# Replacing side chains in a nanobody against an Actinomyces DUF4878 protein

The target is a DUF4878 domain-containing protein from Actinomyces.

Target sequence: MRSGISRCFAHSPTGALLASANWMRWFSSQQRLPEVITTLMAEGQDRDRLARQVNDEWDGSTSSPLTINGFKVDVRGPDEVVVTLAVRTGSSSDEGLVSWPVLLRWEKGDWKVVAPANNSWGQEPVNSVAQGGFTEWNVS

Starting nanobody, numbered sequentially along the chain: DVQLQESGGGLVQAGGSLRLSCAASGSLLYFDTVGWWRQAPGKEREFVARILVFVLKSLADSVKGRFTISIDSAENTLALQMNRLKPEDTAVYYCFAEKRGEYWGQGTQVTVSS

This is the structural model for those sequences.
């Protein structure tokens, strides 16, 4: 029986897209954040640094997940995909739209999100889904 | 470019509460780090609280259990809720943000009387 966090996505670009959205929902809501990091993120020094920061510093608070309004997919190889998500806080169109690149690596039978060095995710504001070149996708 | 403006400072008796706010000219989700630092008279500026990519909240040991940092996504403001204030919390509080460079607000005075 699944824990509710891990979903066993297909080894494909569509699977990577779905894995990125699953990660974004769990990560941005901060529900069970230590388990999200160890379950959904690729092994390595940067994931371990992030896990330590969460274990030492997170106060257990949660929030509403980011709303996904679009995506772009860049396939780097059979085991490496970058999914760039267009995200915003809440459900209001008044809030700014942010481009968030999510690097995924196939690891131990599932897509895992690669933690950035120095917490530098590469997120940047964008004007709109259309102007940012995203495929529209409204997932909450 | 990025502009940060603090509000909510003031005079409060020991044991009281204040809520500081920081308005940002761009989305708070843009920054790798947002947070609060403070500087008491005659002392160096010191860390109070931060949020890494809106997820990881970190607090200085001296304020853990008393202060809470949060982002109000609807208002695009960074907040610091300060409870059980002590005279040693007296300082100018600065909003801070970082993305390839540091951005600082002008500061808001918090004075805690005994």
């Amino acid at each position: 029986m699944r824990s509710g966090i891990s979903r066993c996505f297909a080894h494909s670009p569509t699977g990577a897209l779905l894995a990125s959205a699953n990660w974004m929902r769990w990560f941005s809501s901060q529900q069970r954040l230590p388990e999200v990091i160890t379950t959904l993120m690729a092994e390595g020094q940067d994931r371990d640094r992030l896990a330590r920061q969460v274990n030492d510093e997170w106060d257990g608070s949660t929030s509403s997940p980011l709303t996904i309004n679009g995506f772009k997919v860049d396939v780097r190889g059979p085991d490496e995909v970058v999914v760039t998500l267009a995200v915003r806080t809440g459900s209001s169109s008044d809030e700014g739209l942010v481009s968030w690149p999510v690097l995924l690596r196939w690891e131990k039978g599932d897509w895992k999100v690669v933690a950035p060095a120095n917490n530098s995710w590469g997120q940047e504001p964008v004007n709109s889904v259309a102007q940012g070149g995203f495929t529209e996708w409204n997932v909450s | 470019d990025v502009q940060l403006q603090e509000s909510g400072g003031g005079l409060v008796q020991a044991g009281g509460s204040l809520r500081l706010s920081c308005a940002a000219s761009g989305s708070l989700l843009y920054f790798d780090t947002v947070g609060w630092w403070r500087q008491a008279p005659g002392k160096e500026r010191e860390f109070v609280a931060r949020i890494l990519v809106f997820v990881l909240k970190s607090l200085a040991d001296s304020v853990k259990g008393r202060f809470t940092i949060s982002i109000d996504s609807a208002e695009n403001t960074l907040a610091l809720q300060m409870n059980r204030l002590k005279p040693e919390d007296t300082a100018v509080y600065y909003c801070f943000a970082e993305k390839r460079g540091e951005y600082w607000g002008q500061g808001t005075q918090v004075t805690v009387s005994s």

All structures and effects on binding described here come from a prediction model, and none from a laboratory measurement.

## V53S

Predicted affinity is essentially unaltered by V53S. The binder's V53, in CDR2, rests against target W100, W121 and Q123. Serine gives up that packing and hydrogen-bonds to the backbone of target N119, while binder D32 gains a hydrogen bond to target S120. The polar gains may roughly offset the lost contacts. The starting design remains the running best.

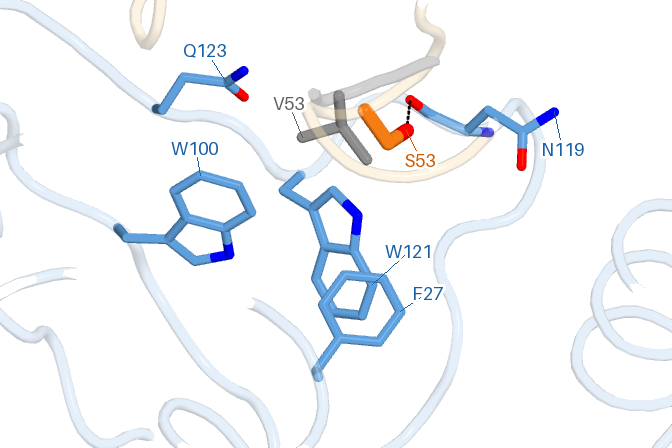
V53S beside target W100, N119, W121 and Q123, with the old side chain in gray, the new one in orange and target residues in blue. The close-ups each come from a single predicted structure, whose polar contacts are dashed; the text goes by what most predictions agree on, which may be fewer bonds.

## L56R

In terms of predicted binding, L56R is a step backward from the running best. The CDR2 leucine only grazes target V54, whereas arginine reaches target Q53, E57 and W58 and forms a salt bridge with E57. Binder V55 loses touch with target Q30, but the contacts do not clearly explain the decline. Leucine stays.

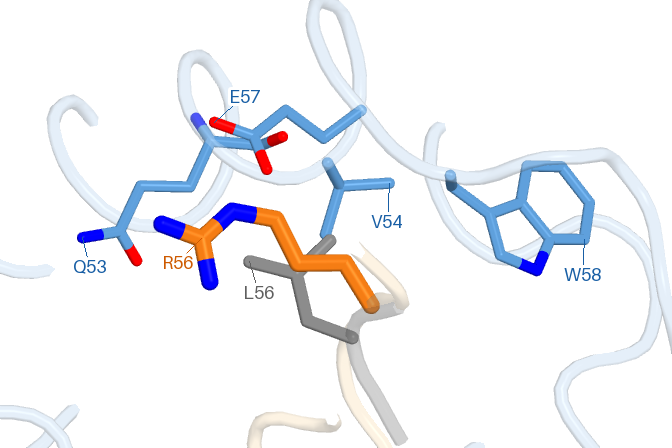
L56R with target Q53, V54, E57 and W58.

## V55I

V55I strengthens modelled binding to the target. Valine at this CDR2 position lies against target F27 and Q30. Isoleucine, one carbon larger, meets target S28, Q30 and W100 and adds a backbone hydrogen bond to Q30. Nearby, the backbones of binder K57 and target D59 also form a hydrogen bond. The extra nonpolar bulk probably seats the loop more snugly, and V55I is carried forward.

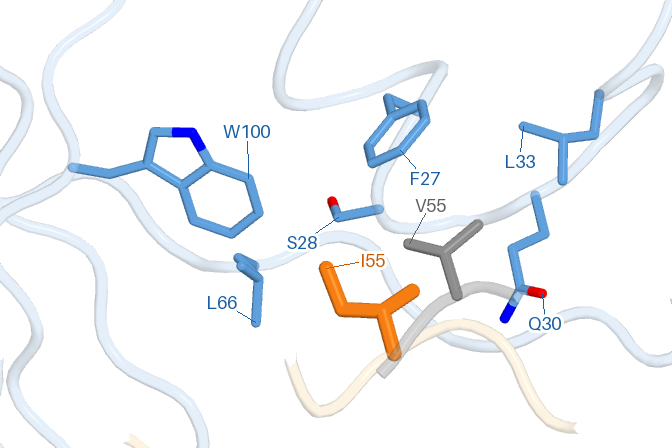
V55I among target F27, S28, Q30 and W100.

## L52F

Under L52F, computed affinity for the target goes down. This CDR2 replacement trades leucine's contact with target Q53 for one with N119. Meanwhile, binder I55 loses its packing against target S28 and W100 and its backbone hydrogen bond to Q30. In this setting the larger ring seems to disturb the rest of the loop, and the mutant is set aside.

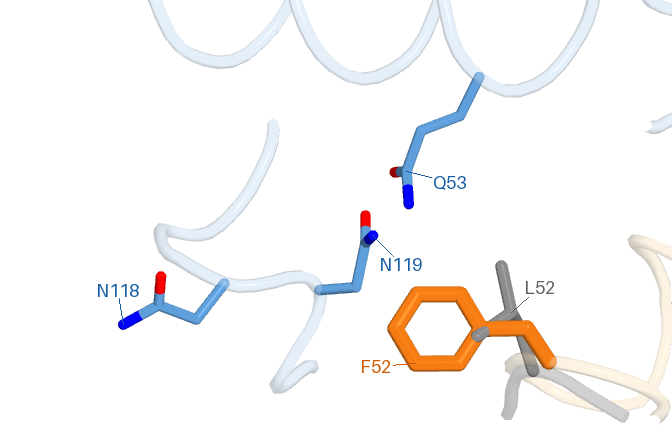
L52F near target Q53, N118 and N119.

## Y30R

By the model's reckoning, the Y30R mutant is a stronger binder than the running best. The CDR1 tyrosine leans on target E124 and P125 and makes a backbone hydrogen bond to Q123. Arginine keeps that bond and the P125 contact, and its positive charge forms a salt bridge with E124, a likely source of the gain. The backbones of binder L59 and target E57 also pair up. The running best is now Y30R/V55I.

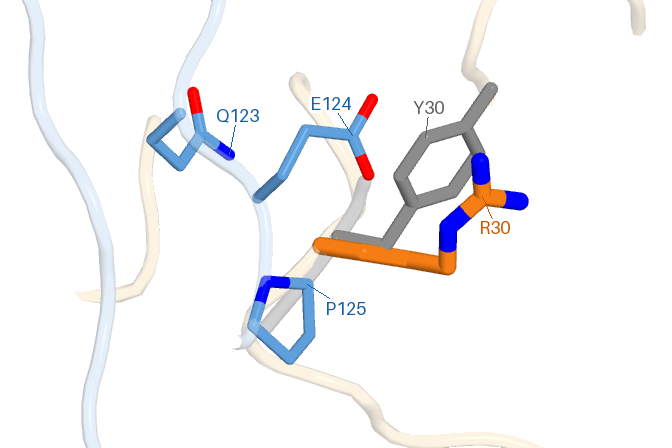
Y30R alongside target Q123, E124 and P125.

## L52F on top of Y30R/V55I

Predicted affinity is severely compromised by L52F in this background. Phenylalanine touches target Q53 and N119, just as leucine now does, so the cost appears to fall elsewhere. Binder R50 loses its salt bridge with target E57, binder K57 its backbone bond with target D59, and binder D32 its contact with target N119. The replacement is not kept.

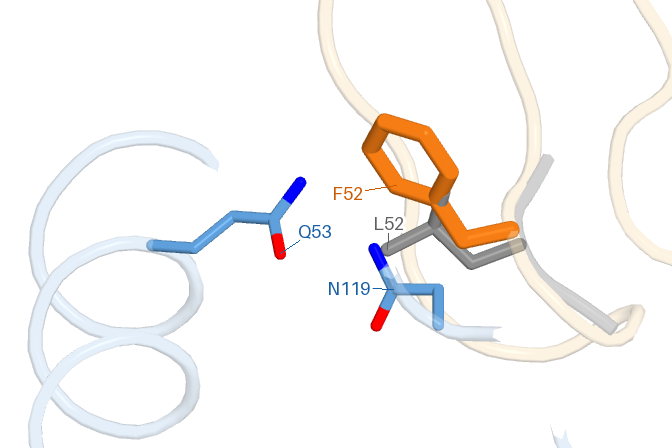
L52F with target Q53 and N119.

## F54I

For modelled binding, F54I is a step down from the running best. The CDR2 phenylalanine spans a largely nonpolar target patch made of L66, T89, V98 and W100. Isoleucine reaches only V98 and W100, and the binder's neighboring L52, V53 and L56 also shed contacts. Hydrophobicity alone seems insufficient here, with the broad ring better able to cover the patch. F54 stays.

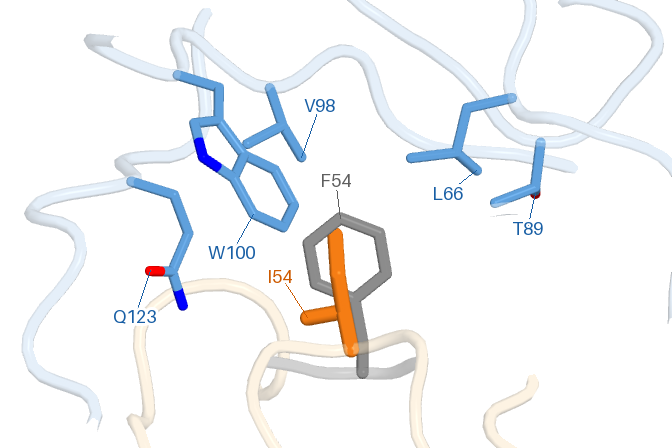
F54I facing target L66, T89, V98 and W100.

## F31K

F31K greatly weakens predicted binding. The binder's F31, in CDR1, holds target Q123 through a backbone hydrogen bond, while lysine makes no lasting contact. Binder L29 and R30 lose their backbone bonds to Q123 as well. Since lysine has the same backbone atoms, the ring probably helps hold the loop in the shape those bonds require. The mutant is dropped.

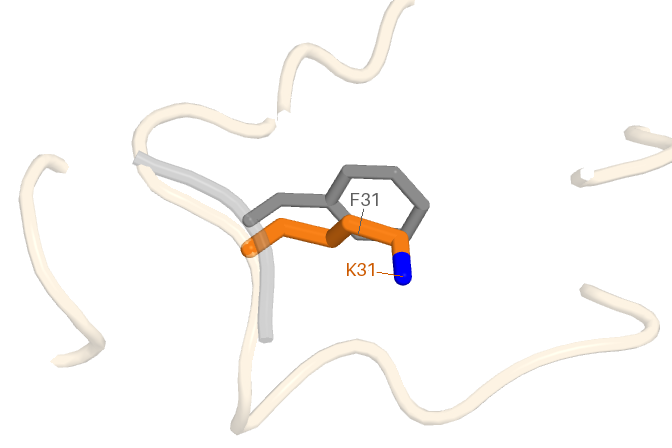
F31K, with the old binder laid onto the new pose and no target residue close enough to draw.

## L52Q/V53Y/L56W

Under L52Q/V53Y/L56W, expected affinity falls steeply. Each new CDR2 side chain finds partners. Binder Q52 swaps leucine's packing for a hydrogen bond to target Q53. Binder Y53 keeps target W121 and bonds to the N119 backbone, but leaves W100 and Q123. Binder W56 retains leucine's current contacts with target F27 and L33, and trades W58 for Q30, L50 and V54.

Elsewhere, binder I55 stops packing against target Q30, and binder K57 loses its backbone bond with target D59. Crowding may distort the loop, though no single replacement can be blamed. None is kept.

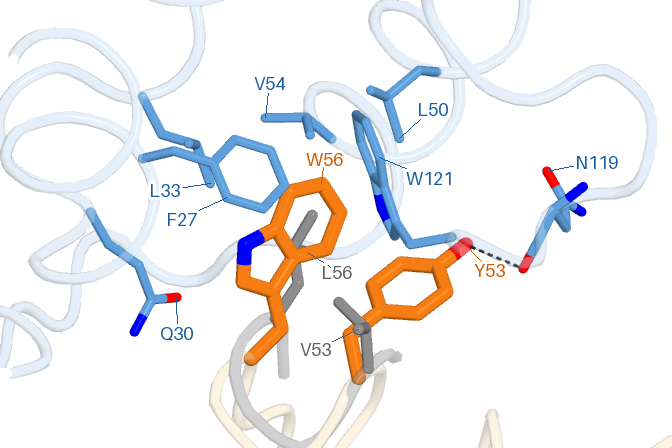
L56W and V53Y among target F27, Q30, L33, L50, V54, N119 and W121.

## D32N/L52F/L56Y

The model rates D32N/L52F/L56Y a stronger binder than the running best. In CDR1, N32 keeps aspartate's contacts with target N119 and S120 and adds a hydrogen bond to S120. In CDR2, F52 lies against target Q53 and E57, where leucine touches Q53 and N119. Binder Y56 keeps target F27 and L33, trades W58 for V54, and hydrogen-bonds to Q53 and N119. A ring tipped with a hydroxyl plausibly suits this mix of nonpolar and polar partners.

L52F alone lowers predicted binding in both earlier backgrounds, so its companions may accommodate it or simply outweigh its cost. The credit belongs to the set, and all three replacements join the running best.

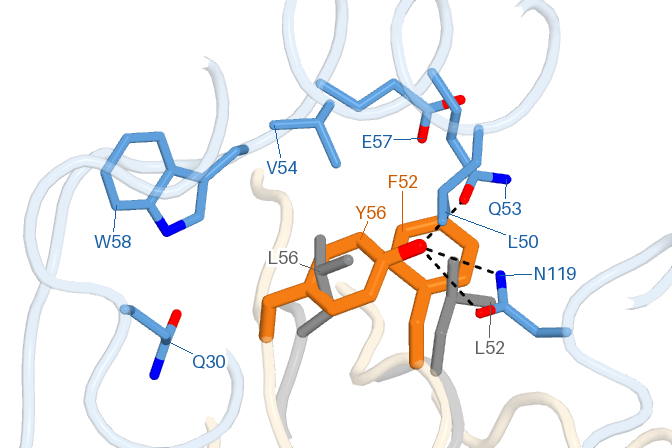
L56Y and L52F with target Q53, V54, E57, W58 and N119.

## F31Y/F52R/Y56L

Computed affinity is badly compromised by F31Y/F52R/Y56L. In CDR1, Y31 preserves the backbone bond to target Q123. In CDR2, R52 replaces the ring's packing with a salt bridge to target E57, while L56 touches only target V54 and lacks tyrosine's hydrogen bonds. Binder R30 also loses its salt bridge with target E124. These losses may outweigh the new charge pair, but the replacements cannot be judged separately. The running best stands.

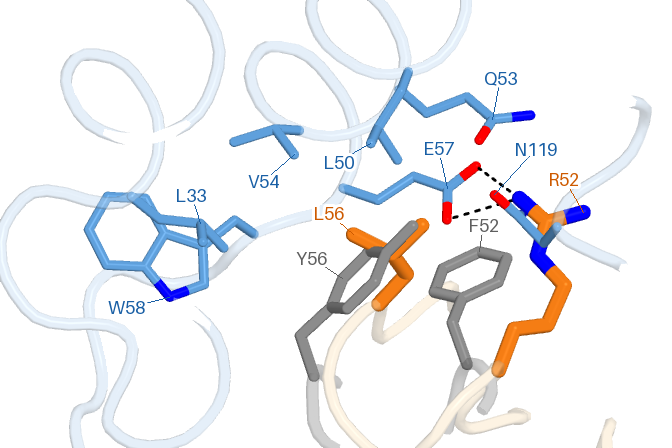
Y56L and F52R near target L33, Q53, V54, E57 and N119.

## N32L

In terms of predicted binding, N32L is a large step backward. The CDR1 asparagine nestles against target N119 and S120 and hydrogen-bonds to the serine. With leucine, the model cannot place the binder reliably, so there are no new contacts to interpret. A side chain of similar size but without polar groups may be a poor match for this polar target loop. N32 stays.

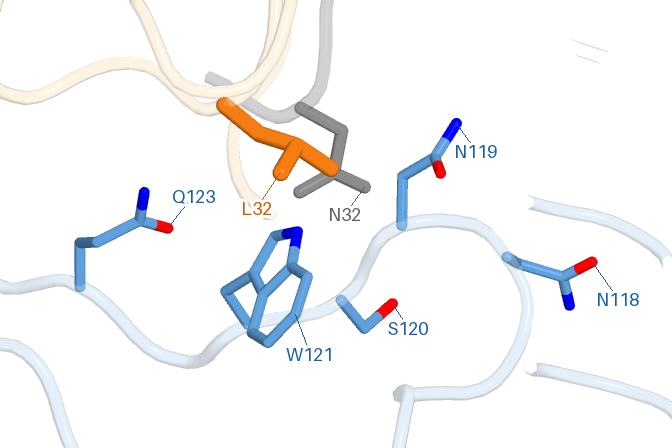
N32L beside target N118, N119, S120, W121 and Q123.

## R50V

R50V sharply weakens modelled binding. The CDR2 arginine forms a salt bridge with E57, on a target helix, and a short, uncharged valine cannot reproduce it. No trustworthy arrangement of the complex emerges for the mutant. This suggests that the charge pair helps anchor the binder, and R50 is retained.

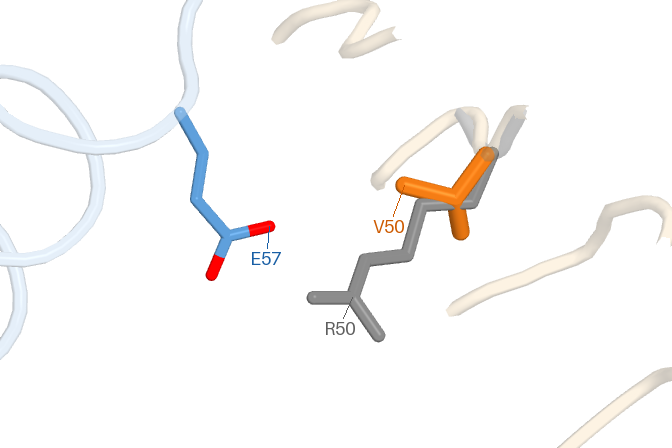
R50V laid onto the earlier design's pose, with target E57.

## R30L

Under R30L, predicted affinity drops a long way. Leucine in this CDR1 position still touches target E124 and P125 and even adds V98. However, the salt bridge with E124 disappears, as do the backbone bonds from binder positions 29 and 30 to target Q123. Nonpolar packing apparently cannot stand in for that polar network, and the mutant is discarded.

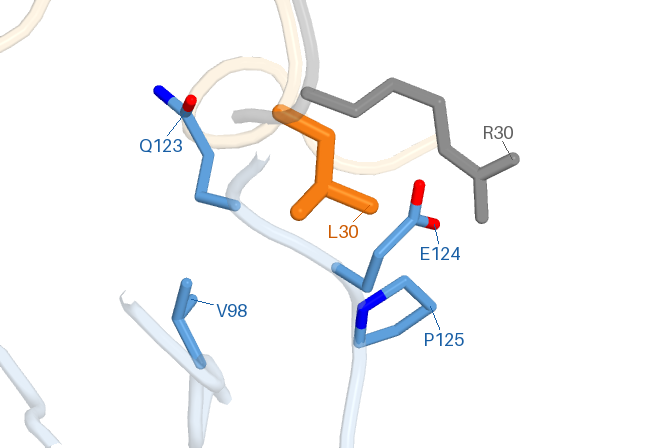
R30L against target V98, Q123, E124 and P125.

## S58K

By the model's reckoning, the S58K mutant is a much weaker binder than the running best. The small CDR2 serine sits close to target E57 and hydrogen-bonds to both its side chain and its backbone. Lysine might look like a natural partner for glutamate, yet the mutant's position on the target is left uncertain. The long side chain may not fit where serine does. S58 stays.

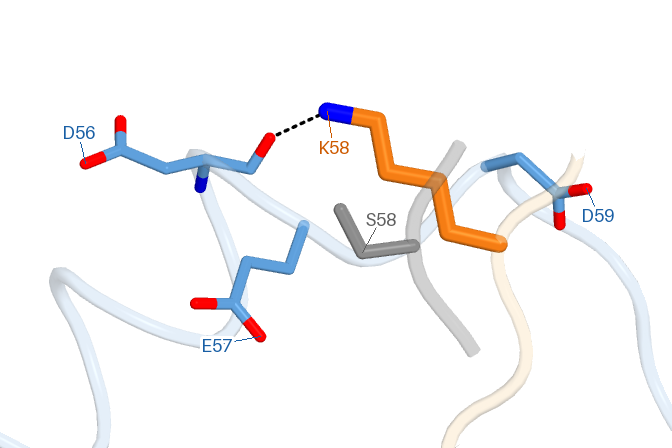
S58K near target D56, E57 and D59.

## R30M

Expected affinity is heavily compromised by R30M. Methionine is long and flexible like the CDR1 arginine, but uncharged, and it only brushes target V98, Q123, E124 and P125. Both the salt bridge with E124 and the backbone bond to Q123 are gone. Taken with tyrosine and leucine, this points to arginine's charged tip mattering more than bulk or reach. R30 is kept.

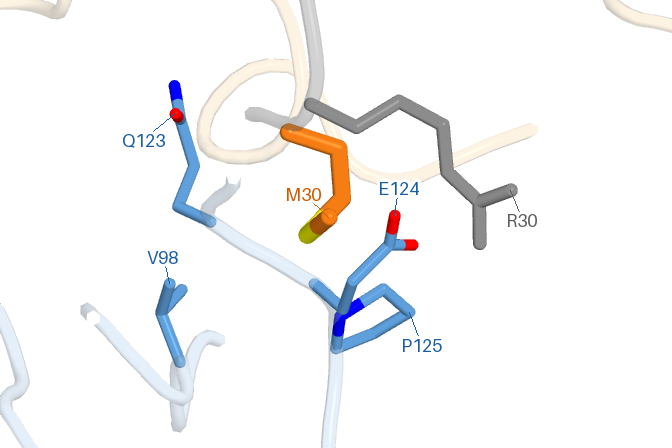
R30M with target V98, Q123, E124 and P125.

## Y30R/D32N/L52F/V55I/L56Y

The overall best design carries Y30R/D32N/L52F/V55I/L56Y. It is predicted to bind far better than the starting nanobody, and its interface is modelled with confidence.

Final sequence: DVQLQESGGGLVQAGGSLRLSCAASGSLLRFNTVGWWRQAPGKEREFVARIFVFIYKSLADSVKGRFTISIDSAENTLALQMNRLKPEDTAVYYCFAEKRGEYWGQGTQVTVSS

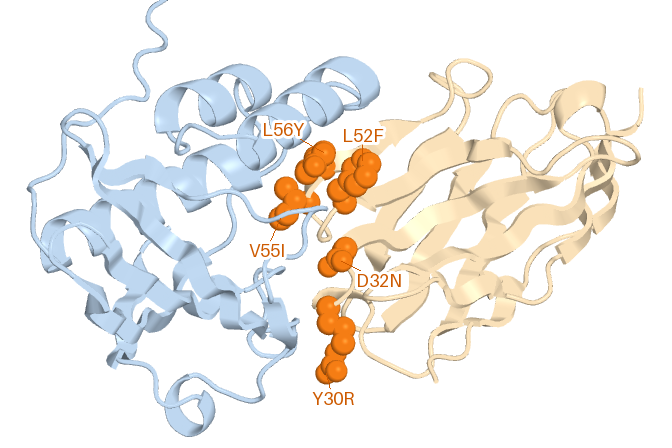
The whole final complex, with the target in pale blue, the binder in pale orange and the side chains that differ from the start as orange spheres.

## What this target wants from a binder

The predictions favor an interface carried mainly by CDR1 and CDR2. In CDR1, binder residues 29 to 31 make backbone hydrogen bonds to target Q123. Arginine is preferred at position 30, opposite target E124, along with phenylalanine at 31, probably for loop shape, and a small polar residue at 32 beside target N119 and S120.

In CDR2, the predictions favor a nonpolar center, with phenylalanine at 54 and isoleucine at 55 covering the surface around target L66 and W100. Binder position 53 accepts serine about as well as valine. On either side, binder R50 and the small S58 hold target E57. Binder F52 and Y56 are supported only as a set with N32.

The changes to avoid, by these predictions, are removing the charge at binder position 30 or 50, putting lysine at 31 or 58, making 32 nonpolar, shrinking the ring at 54 to isoleucine, and introducing F52 alone. Extra charge aimed at target E57 is no shortcut either: mutants with arginine at binder position 52 or 56 form that salt bridge and are still predicted to bind less well.